# Designing a minibinder against a Streptacidiphilus cupin

Target, a cupin from Streptacidiphilus: MHELPLVAATQLQQARSSSHGRASRLLLHMNMLRTSLIALTKGSVLDEHEAPHAGTLQVLEGKIRLSAESGATLELAAGELAEVPQERHDLLAISDAVVLLTTVTGVSGPEF

Starting binder: SIYDIMQFLYILMSAKEIAEARIVLRRASKKNSEKLIEQKVDYFNELYVEFVGEPLTEEEREAAREYFRRKAAQ

This is the structural model for those sequences.
């Protein structure tokens, strides 16, 4: 069990100290399903290389913008929930933001 | 599985960060020793801590080790 407001505050502090401008914490891991809390400082961008097989994104604090490779955009604010796009996309923090990302991964995919 | 872990890292890492990690993880050695494999496992664990926020479990470390052994044998 996790207290999301406490985790959010902690991760936002970590994001402010990070050279990446973001800090993630894995909260739940059930086989291929994972839930992470991601804090981002205003202006930080996470340019995702691959879309998950399935995922949801919930904004806990602040406002973010999803920008898909196709050019589609979607802005989400605190309390809003959306599917993670099935294509490559960027995540921009319009303000300091905290999101809850739940993803399902597959049995194959990109490799290092 | 290790592929599941790699997919998760790809979701959390930027393209630039992935490219930098690949430089390290894809190094070849003329000796091709278990020492290099263990260094890759250690680096992979550091990457997981940095971007995911916790260390790999022992089972996950072993899966990574098997993966890097397979890649070294190819």
């Amino acid at each position: 069990m996790h207290e999301l407001p406490l985790v959010a505050a902690t991760q936002l502090q970590q994001a402010r100290s990070s050279s990446h401008g973001r800090a993630s914490r894995l909260l739940l891991h059930m086989n291929m399903l994972r839930t992470s809390l991601i804090a981002l400082t205003k202006g930080s961008v996470l340019d995702e290389h691959e879309a998950p097989h399935a995922g949801t994104l919930q904004v806990l604090e602040g406002k973010i913008r999803l920008s898909a490779e196709s050019g589609a955009t979607l802005e989400l604010a605190a309390g809003e929930l959306a599917e993670v796009p099935q294509e490559r996309h960027d995540l921009l923090a319009i303000s300091d933001a905290v999101v809850l990302l739940t993803t399902v991964t597959g049995v194959s995919g990109p490799e290092f | 599985s290790i592929y599941d872990i790699m997919q998760f890292l790809y979701i959390l890492m930027s393209a630039k960060e992935i490219a930098e990690a690949r430089i390290v993880l894809r190094r070849a050695s003329k000796k091709n020793s278990e020492k290099l494999i263990e260094q890759k496992v250690d680096y992979f664990n550091e990457l997981y801590v940095e971007f995911v926020g916790e260390p790999l479990t022992e089972e996950e470390r072993e899966a990574a080790r098997e993966y890097f052994r397979r890649k070294a044998a190819q």

All structures here are computed rather than measured, so every effect on binding is a prediction.

## The edges of the site

What follows from Gly53→Leu, in a binder loop?

The mutant ranks lower than the starting design. Glycine only grazes target Ser24, while leucine rests against target Arg25. Binder Val52 loses its backbone hydrogen bond to target Leu26, suggesting that the bulkier, less flexible residue shifts the loop.

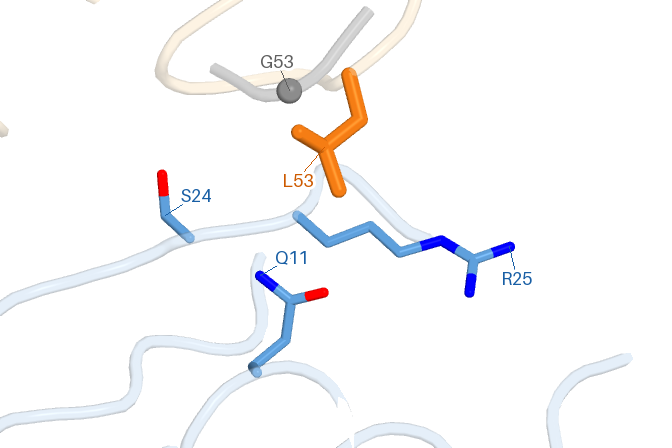
Gly53→Leu near target Ser24 and Arg25, with the old side chain gray, the new one orange and target residues blue. In every panel, a dashed line is a polar contact in that particular model; only those that persist from model to model count as bonds in the text.

Does Ala15→Glu, in helix 2, make a difference?

Predicted affinity is about the same, and the starting design remains the current lead. Alanine hardly reaches the target. Glutamate forms a salt bridge with target Arg88 but approaches target Glu48, so attraction and repulsion may cancel.

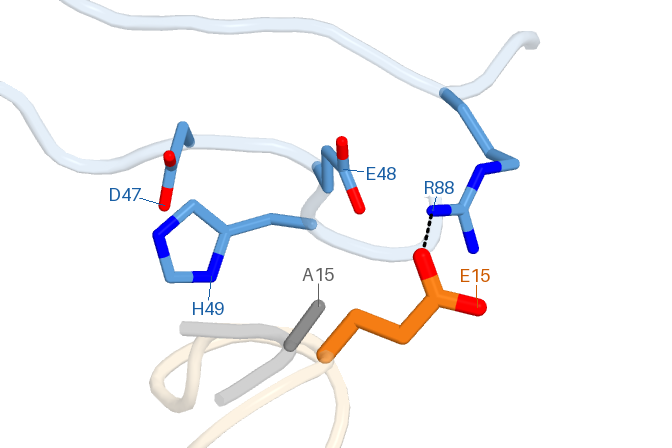
Ala15→Glu beside target Asp47, Glu48 and Arg88.

## The target's tail and its surroundings

How do Asp4→Ala, Leu9→Phe and Tyr67→Met fare together?

The mutant ranks far lower and cannot be placed reliably on the target. In the current lead, Asp4 bonds with target Arg34 and Thr105, Leu9 touches target Phe112, and Tyr67 hydrogen-bonds to target Glu111. Lost polar bonds or crowding could be responsible.

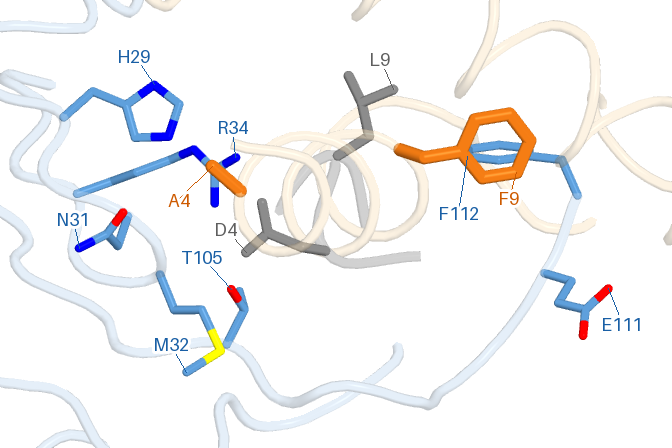
Asp4→Ala and Leu9→Phe laid onto the earlier pose, near target Arg34, Thr105 and Phe112.

What about Arg26→Pro, in helix 2?

It is expected to be a far weaker binder, with no dependable bound model. Arginine hydrogen-bonds to the backbone of Glu111 and Phe112, which end the target's tail. Proline cannot donate these bonds and may also distort the helix.

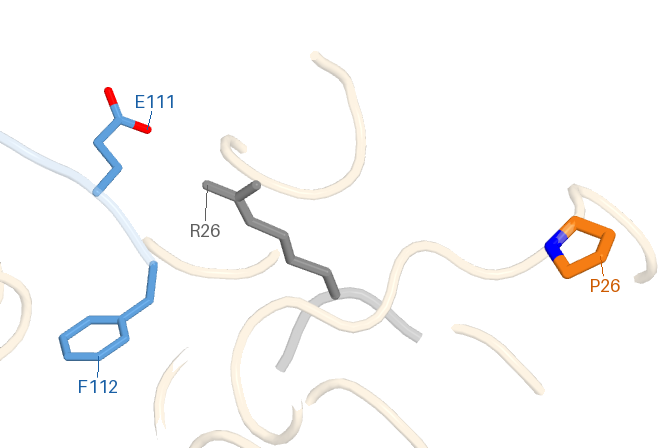
Arg26→Pro laid onto the earlier pose, beside target Glu111 and Phe112.

In the same helix, what does Glu17→Tyr do?

Predicted affinity is far lower, and the binder's placement becomes uncertain. Glutamate forms a salt bridge with target Arg22, which a neutral ring cannot reproduce, so the charge probably matters.

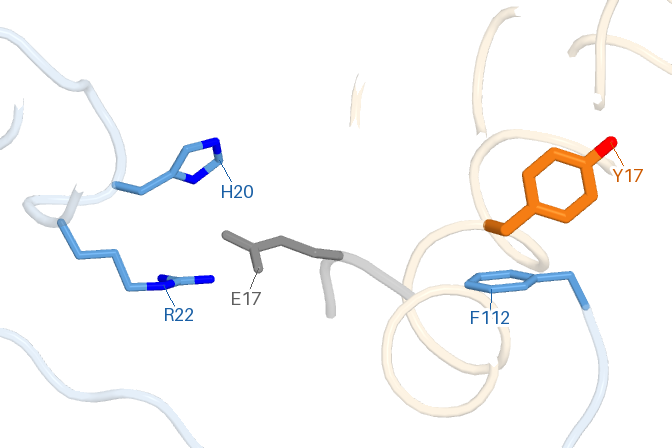
Glu17→Tyr laid onto the earlier pose, near target His20 and Arg22.

Where does a mutant with Tyr10→Asp, Ile11→His and Phe51→Gln rank?

It ranks far lower, without a trustworthy pose. Binder Tyr10 lies along target Pro110 to Phe112, Ile11 meets target Pro52 and Thr103, and Phe51 brushes target Arg22 and Ser24. Making all three more polar plausibly costs packing, though their effects cannot be separated.

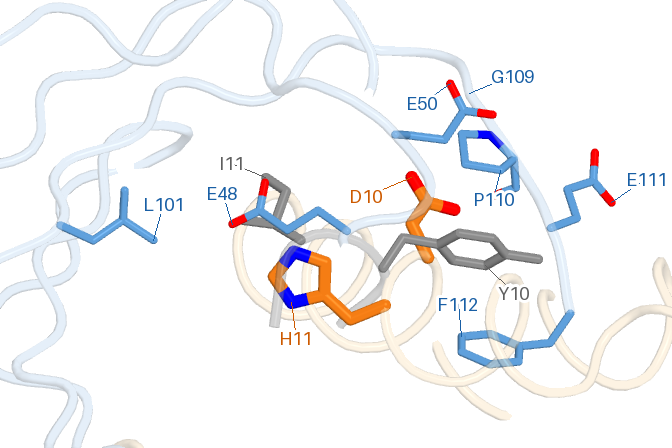
Tyr10→Asp and Ile11→His laid onto the earlier pose, near target Glu48, Glu50 and Phe112.

## The strand around target Arg25

What comes of Glu54→Asp, in the loop after helix 3?

The mutant ranks higher and becomes the current lead. Glutamate leans on target Leu26, whereas aspartate forms a salt bridge with target Arg25. Binder Phe51 and Gly53 gain backbone hydrogen bonds to this strand, and binder Glu50 pairs with target Arg22. The shorter acid seems to seat the loop better in this setting.

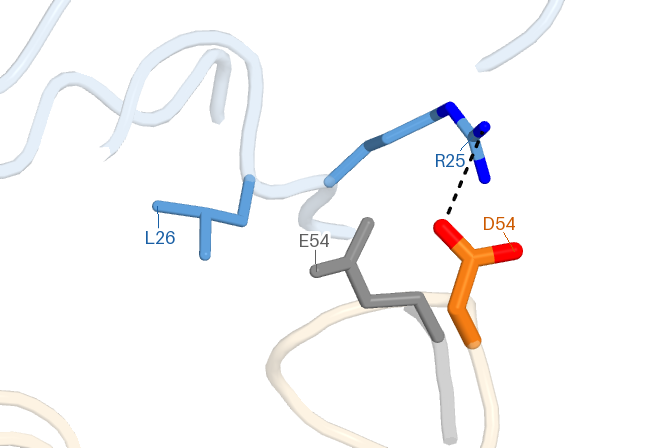
Glu54→Asp beside target Arg25 and Leu26.

## Helix 1 and its neighbors

What is the combined effect of Asp4→Glu, Ile11→Val and Phe51→Tyr?

Predicted affinity is lower. Binder Glu4 still touches target Thr105 but lacks aspartate's bonds to it and to target Arg34. The smaller Val11 keeps target Pro52 and loses Thr103. Tyr51 trades target Arg22 and Ser24 for a hydrogen bond to His20. Any of these losses could contribute.

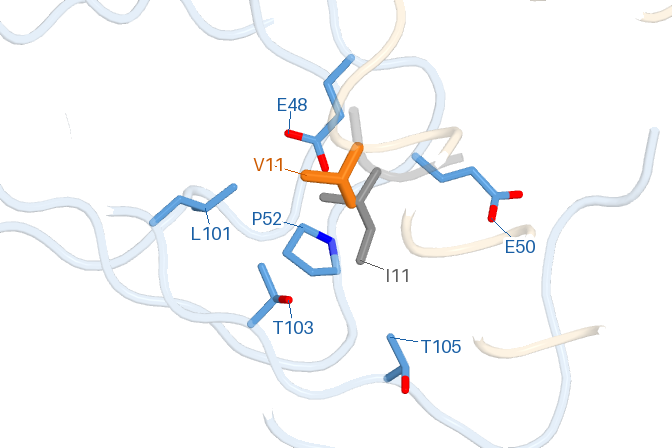
Ile11→Val near target Pro52 and Thr103.

How does the binder respond to Met6→Gln, Phe8→Gly and Ala15→Glu?

The mutant is expected to be a stronger binder, and all three replacements carry forward. Gln6 keeps methionine's contacts with target Glu111 and Phe112 and adds a hydrogen bond to the latter's backbone. Gly8 gives up the ring's packing against target Leu26 and Arg34. Glu15 gains a salt bridge to target Arg88 and a backbone hydrogen bond to target Asp47, despite their like charges. Glu15 made no clear difference alone, so the gain probably involves the other replacements.

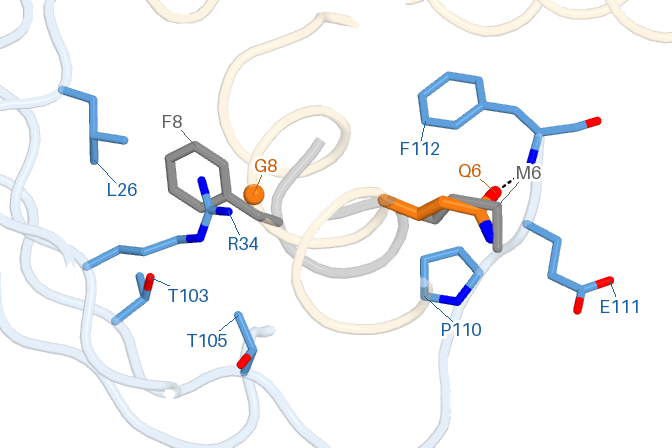
Met6→Gln and Phe8→Gly with target Leu26, Arg34, Glu111 and Phe112.

What happens with Ser14→Arg, Ala21→Tyr and Glu60→Leu?

The mutant ranks far lower, and no reliable complex emerges. Binder Ser14 and Glu60 only skim the target, while Ala21 sits against target Phe112. Tyrosine might crowd that ring, but the other replacements could matter too.

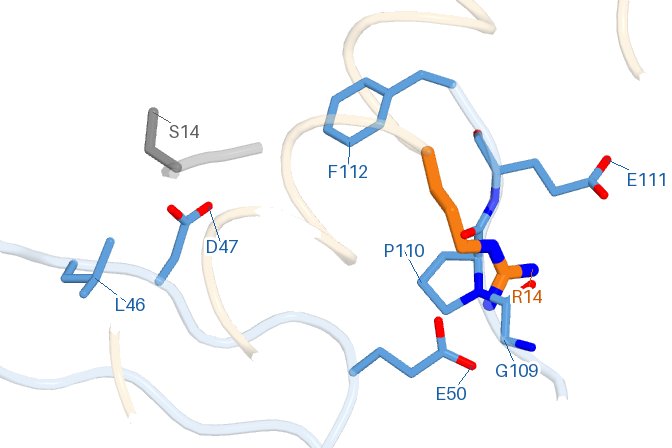
Ser14→Arg laid onto the earlier pose, near target Leu46 and Asp47.

How do Tyr10→Ser, Lys31→Pro and Asp54→Glu compare with the current lead?

Predicted affinity is higher, and this mutant takes over. Ser10 retains tyrosine's contacts with target Pro110 and Phe112 but not His49. Binder position 31 has no lasting target contact either way. Asp54 has by now slipped from target Arg25, and the longer glutamate restores the salt bridge. That may help, although no replacement is isolated.

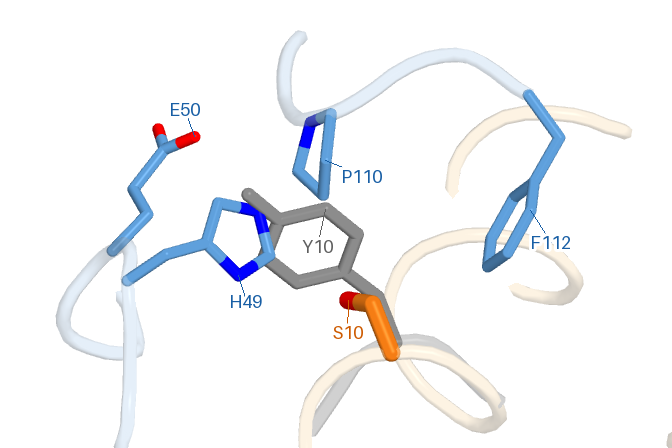
Tyr10→Ser among target His49, Pro110 and Phe112.

What does Ile18→Asp do in helix 2?

A far weaker binder is expected, and its position is unresolved. Isoleucine contacts the rings of target His49 and Phe112. Aspartate offers less nonpolar surface, and its charge is probably costly to bury there.

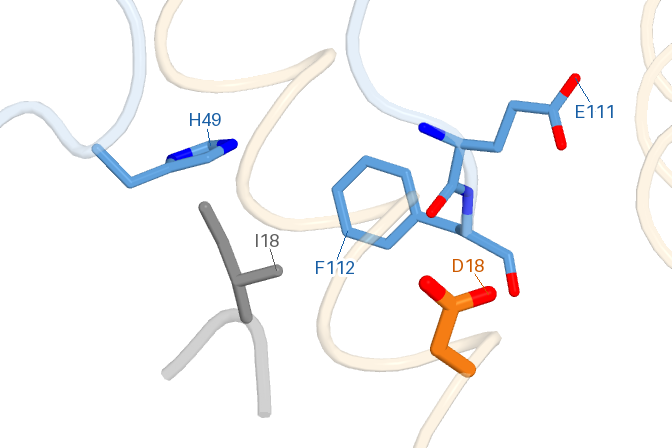
Ile18→Asp laid onto the earlier pose, beside target His49 and Phe112.

## Around target His20, Arg22 and Phe112

Where do Tyr3→Phe, Leu12→Val and Glu54→Gly leave the design?

It ranks lower. Phe3 preserves tyrosine's contacts with target Val107 and Ser108. The shorter Val12 keeps target Ser24 but no longer reaches Ser36 or Ile38, and Gly54 forfeits the salt bridge to target Arg25. These losses are the likelier causes.

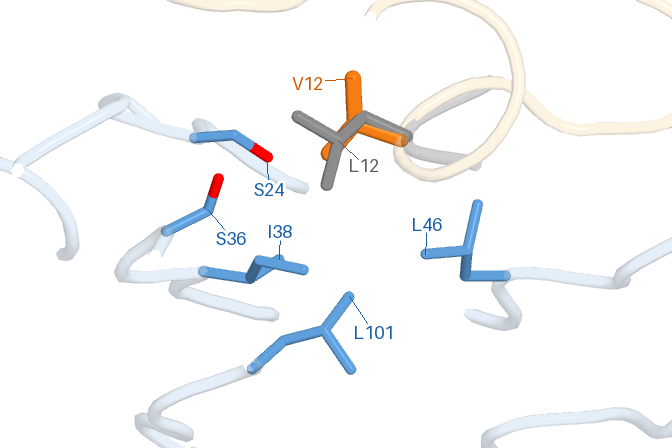
Leu12→Val facing target Ser24, Ser36 and Ile38.

How does Phe51→Ile, in helix 3, fare?

Predicted affinity is lower. Phenylalanine lies against target His20, while isoleucine only brushes target Ser24. Binder Glu50 and Glu54 also lose their bonds to target His20 and Arg25, respectively, so the ring may help position this stretch.

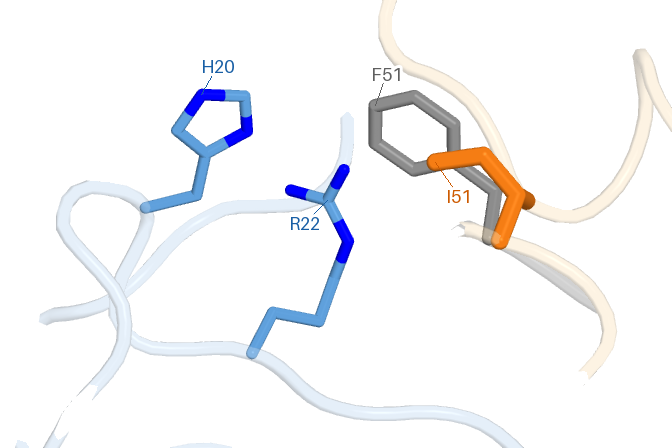
Phe51→Ile near target His20 and Arg22.

Does Leu9→Met, in helix 1, change anything?

The mutant ranks about the same, and leucine stays. Both side chains touch target Phe112, and their similar size and nonpolar character probably make them interchangeable.

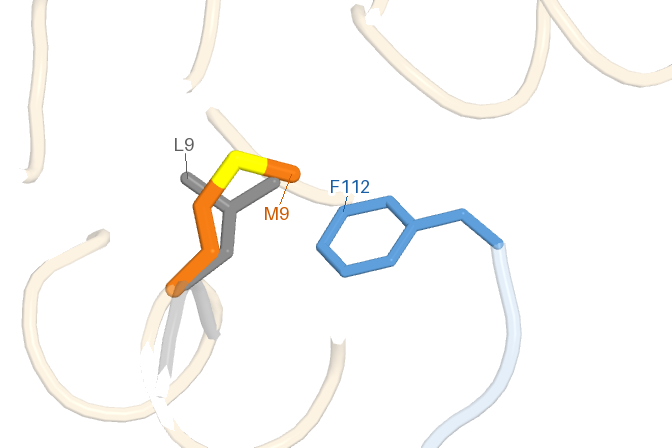
Leu9→Met beside target Phe112.

What results from Asp4→Glu, Ala21→Glu and Glu50→Pro?

The mutant ranks far lower, with no convincing placement. The replacements disturb Asp4's bonds to target His29, Arg34 and Thr105, put a charge beside target Phe112, and swap a partner of target His20 for a helix breaker. Each is a plausible cause.

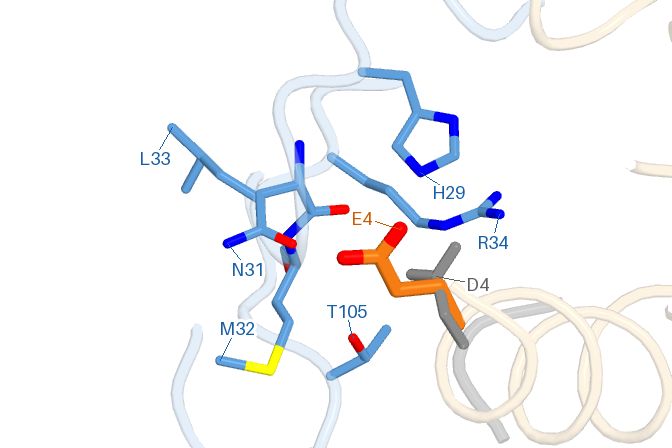
Asp4→Glu laid onto the earlier pose, near target His29, Arg34 and Thr105.

What is the effect of Glu17→Arg?

Predicted affinity is far lower. Glutamate hydrogen-bonds to target His20 and pairs with target Arg22, while arginine finds no stable partner. Together with the tyrosine result, this suggests that the position needs negative charge.

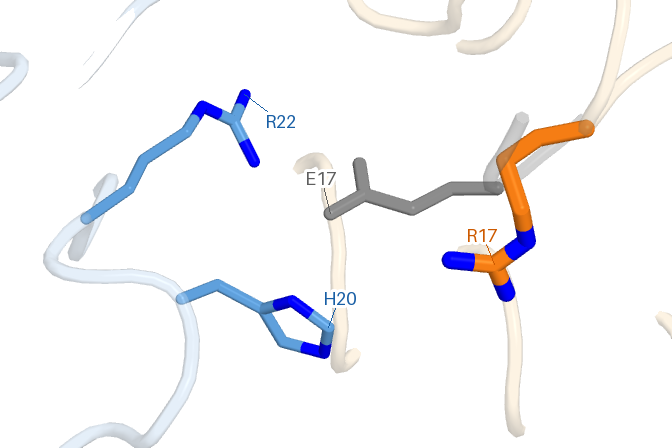
Glu17→Arg near target His20 and Arg22.

## The whole interface

The best design carries Met6→Gln, Phe8→Gly, Tyr10→Ser, Ala15→Glu and Lys31→Pro, with position 54 back at glutamate. It ranks far higher than the start, and its interface is modeled with confidence.

Final binder: SIYDIQQGLSILMSEKEIAEARIVLRRASKPNSEKLIEQKVDYFNELYVEFVGEPLTEEEREAAREYFRRKAAQ

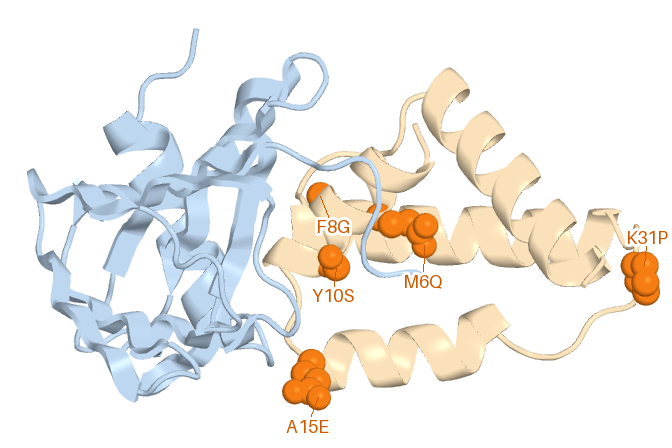
The final complex, with the target pale blue, the binder pale orange and side chains that differ from the start as orange spheres.

The predictions favor a largely nonpolar pocket for target Phe112. On the binder, this means leucine or methionine at 9, isoleucine at 18 and probably a small residue at 21, with Arg26 and Gln6 bonding to the tail's backbone. Elsewhere, they favor phenylalanine at 51 and, less certainly, the full reach of Ile11 and Leu12.

They also favor binder acids facing target arginines: Glu17 at Arg22, probably Asp4 at Arg34, and whichever acid at 54 reaches Arg25. The clearest things to avoid are losing the acid at 17, aspartate at 18, proline at 26, isoleucine at 51 and leucine in place of Gly53.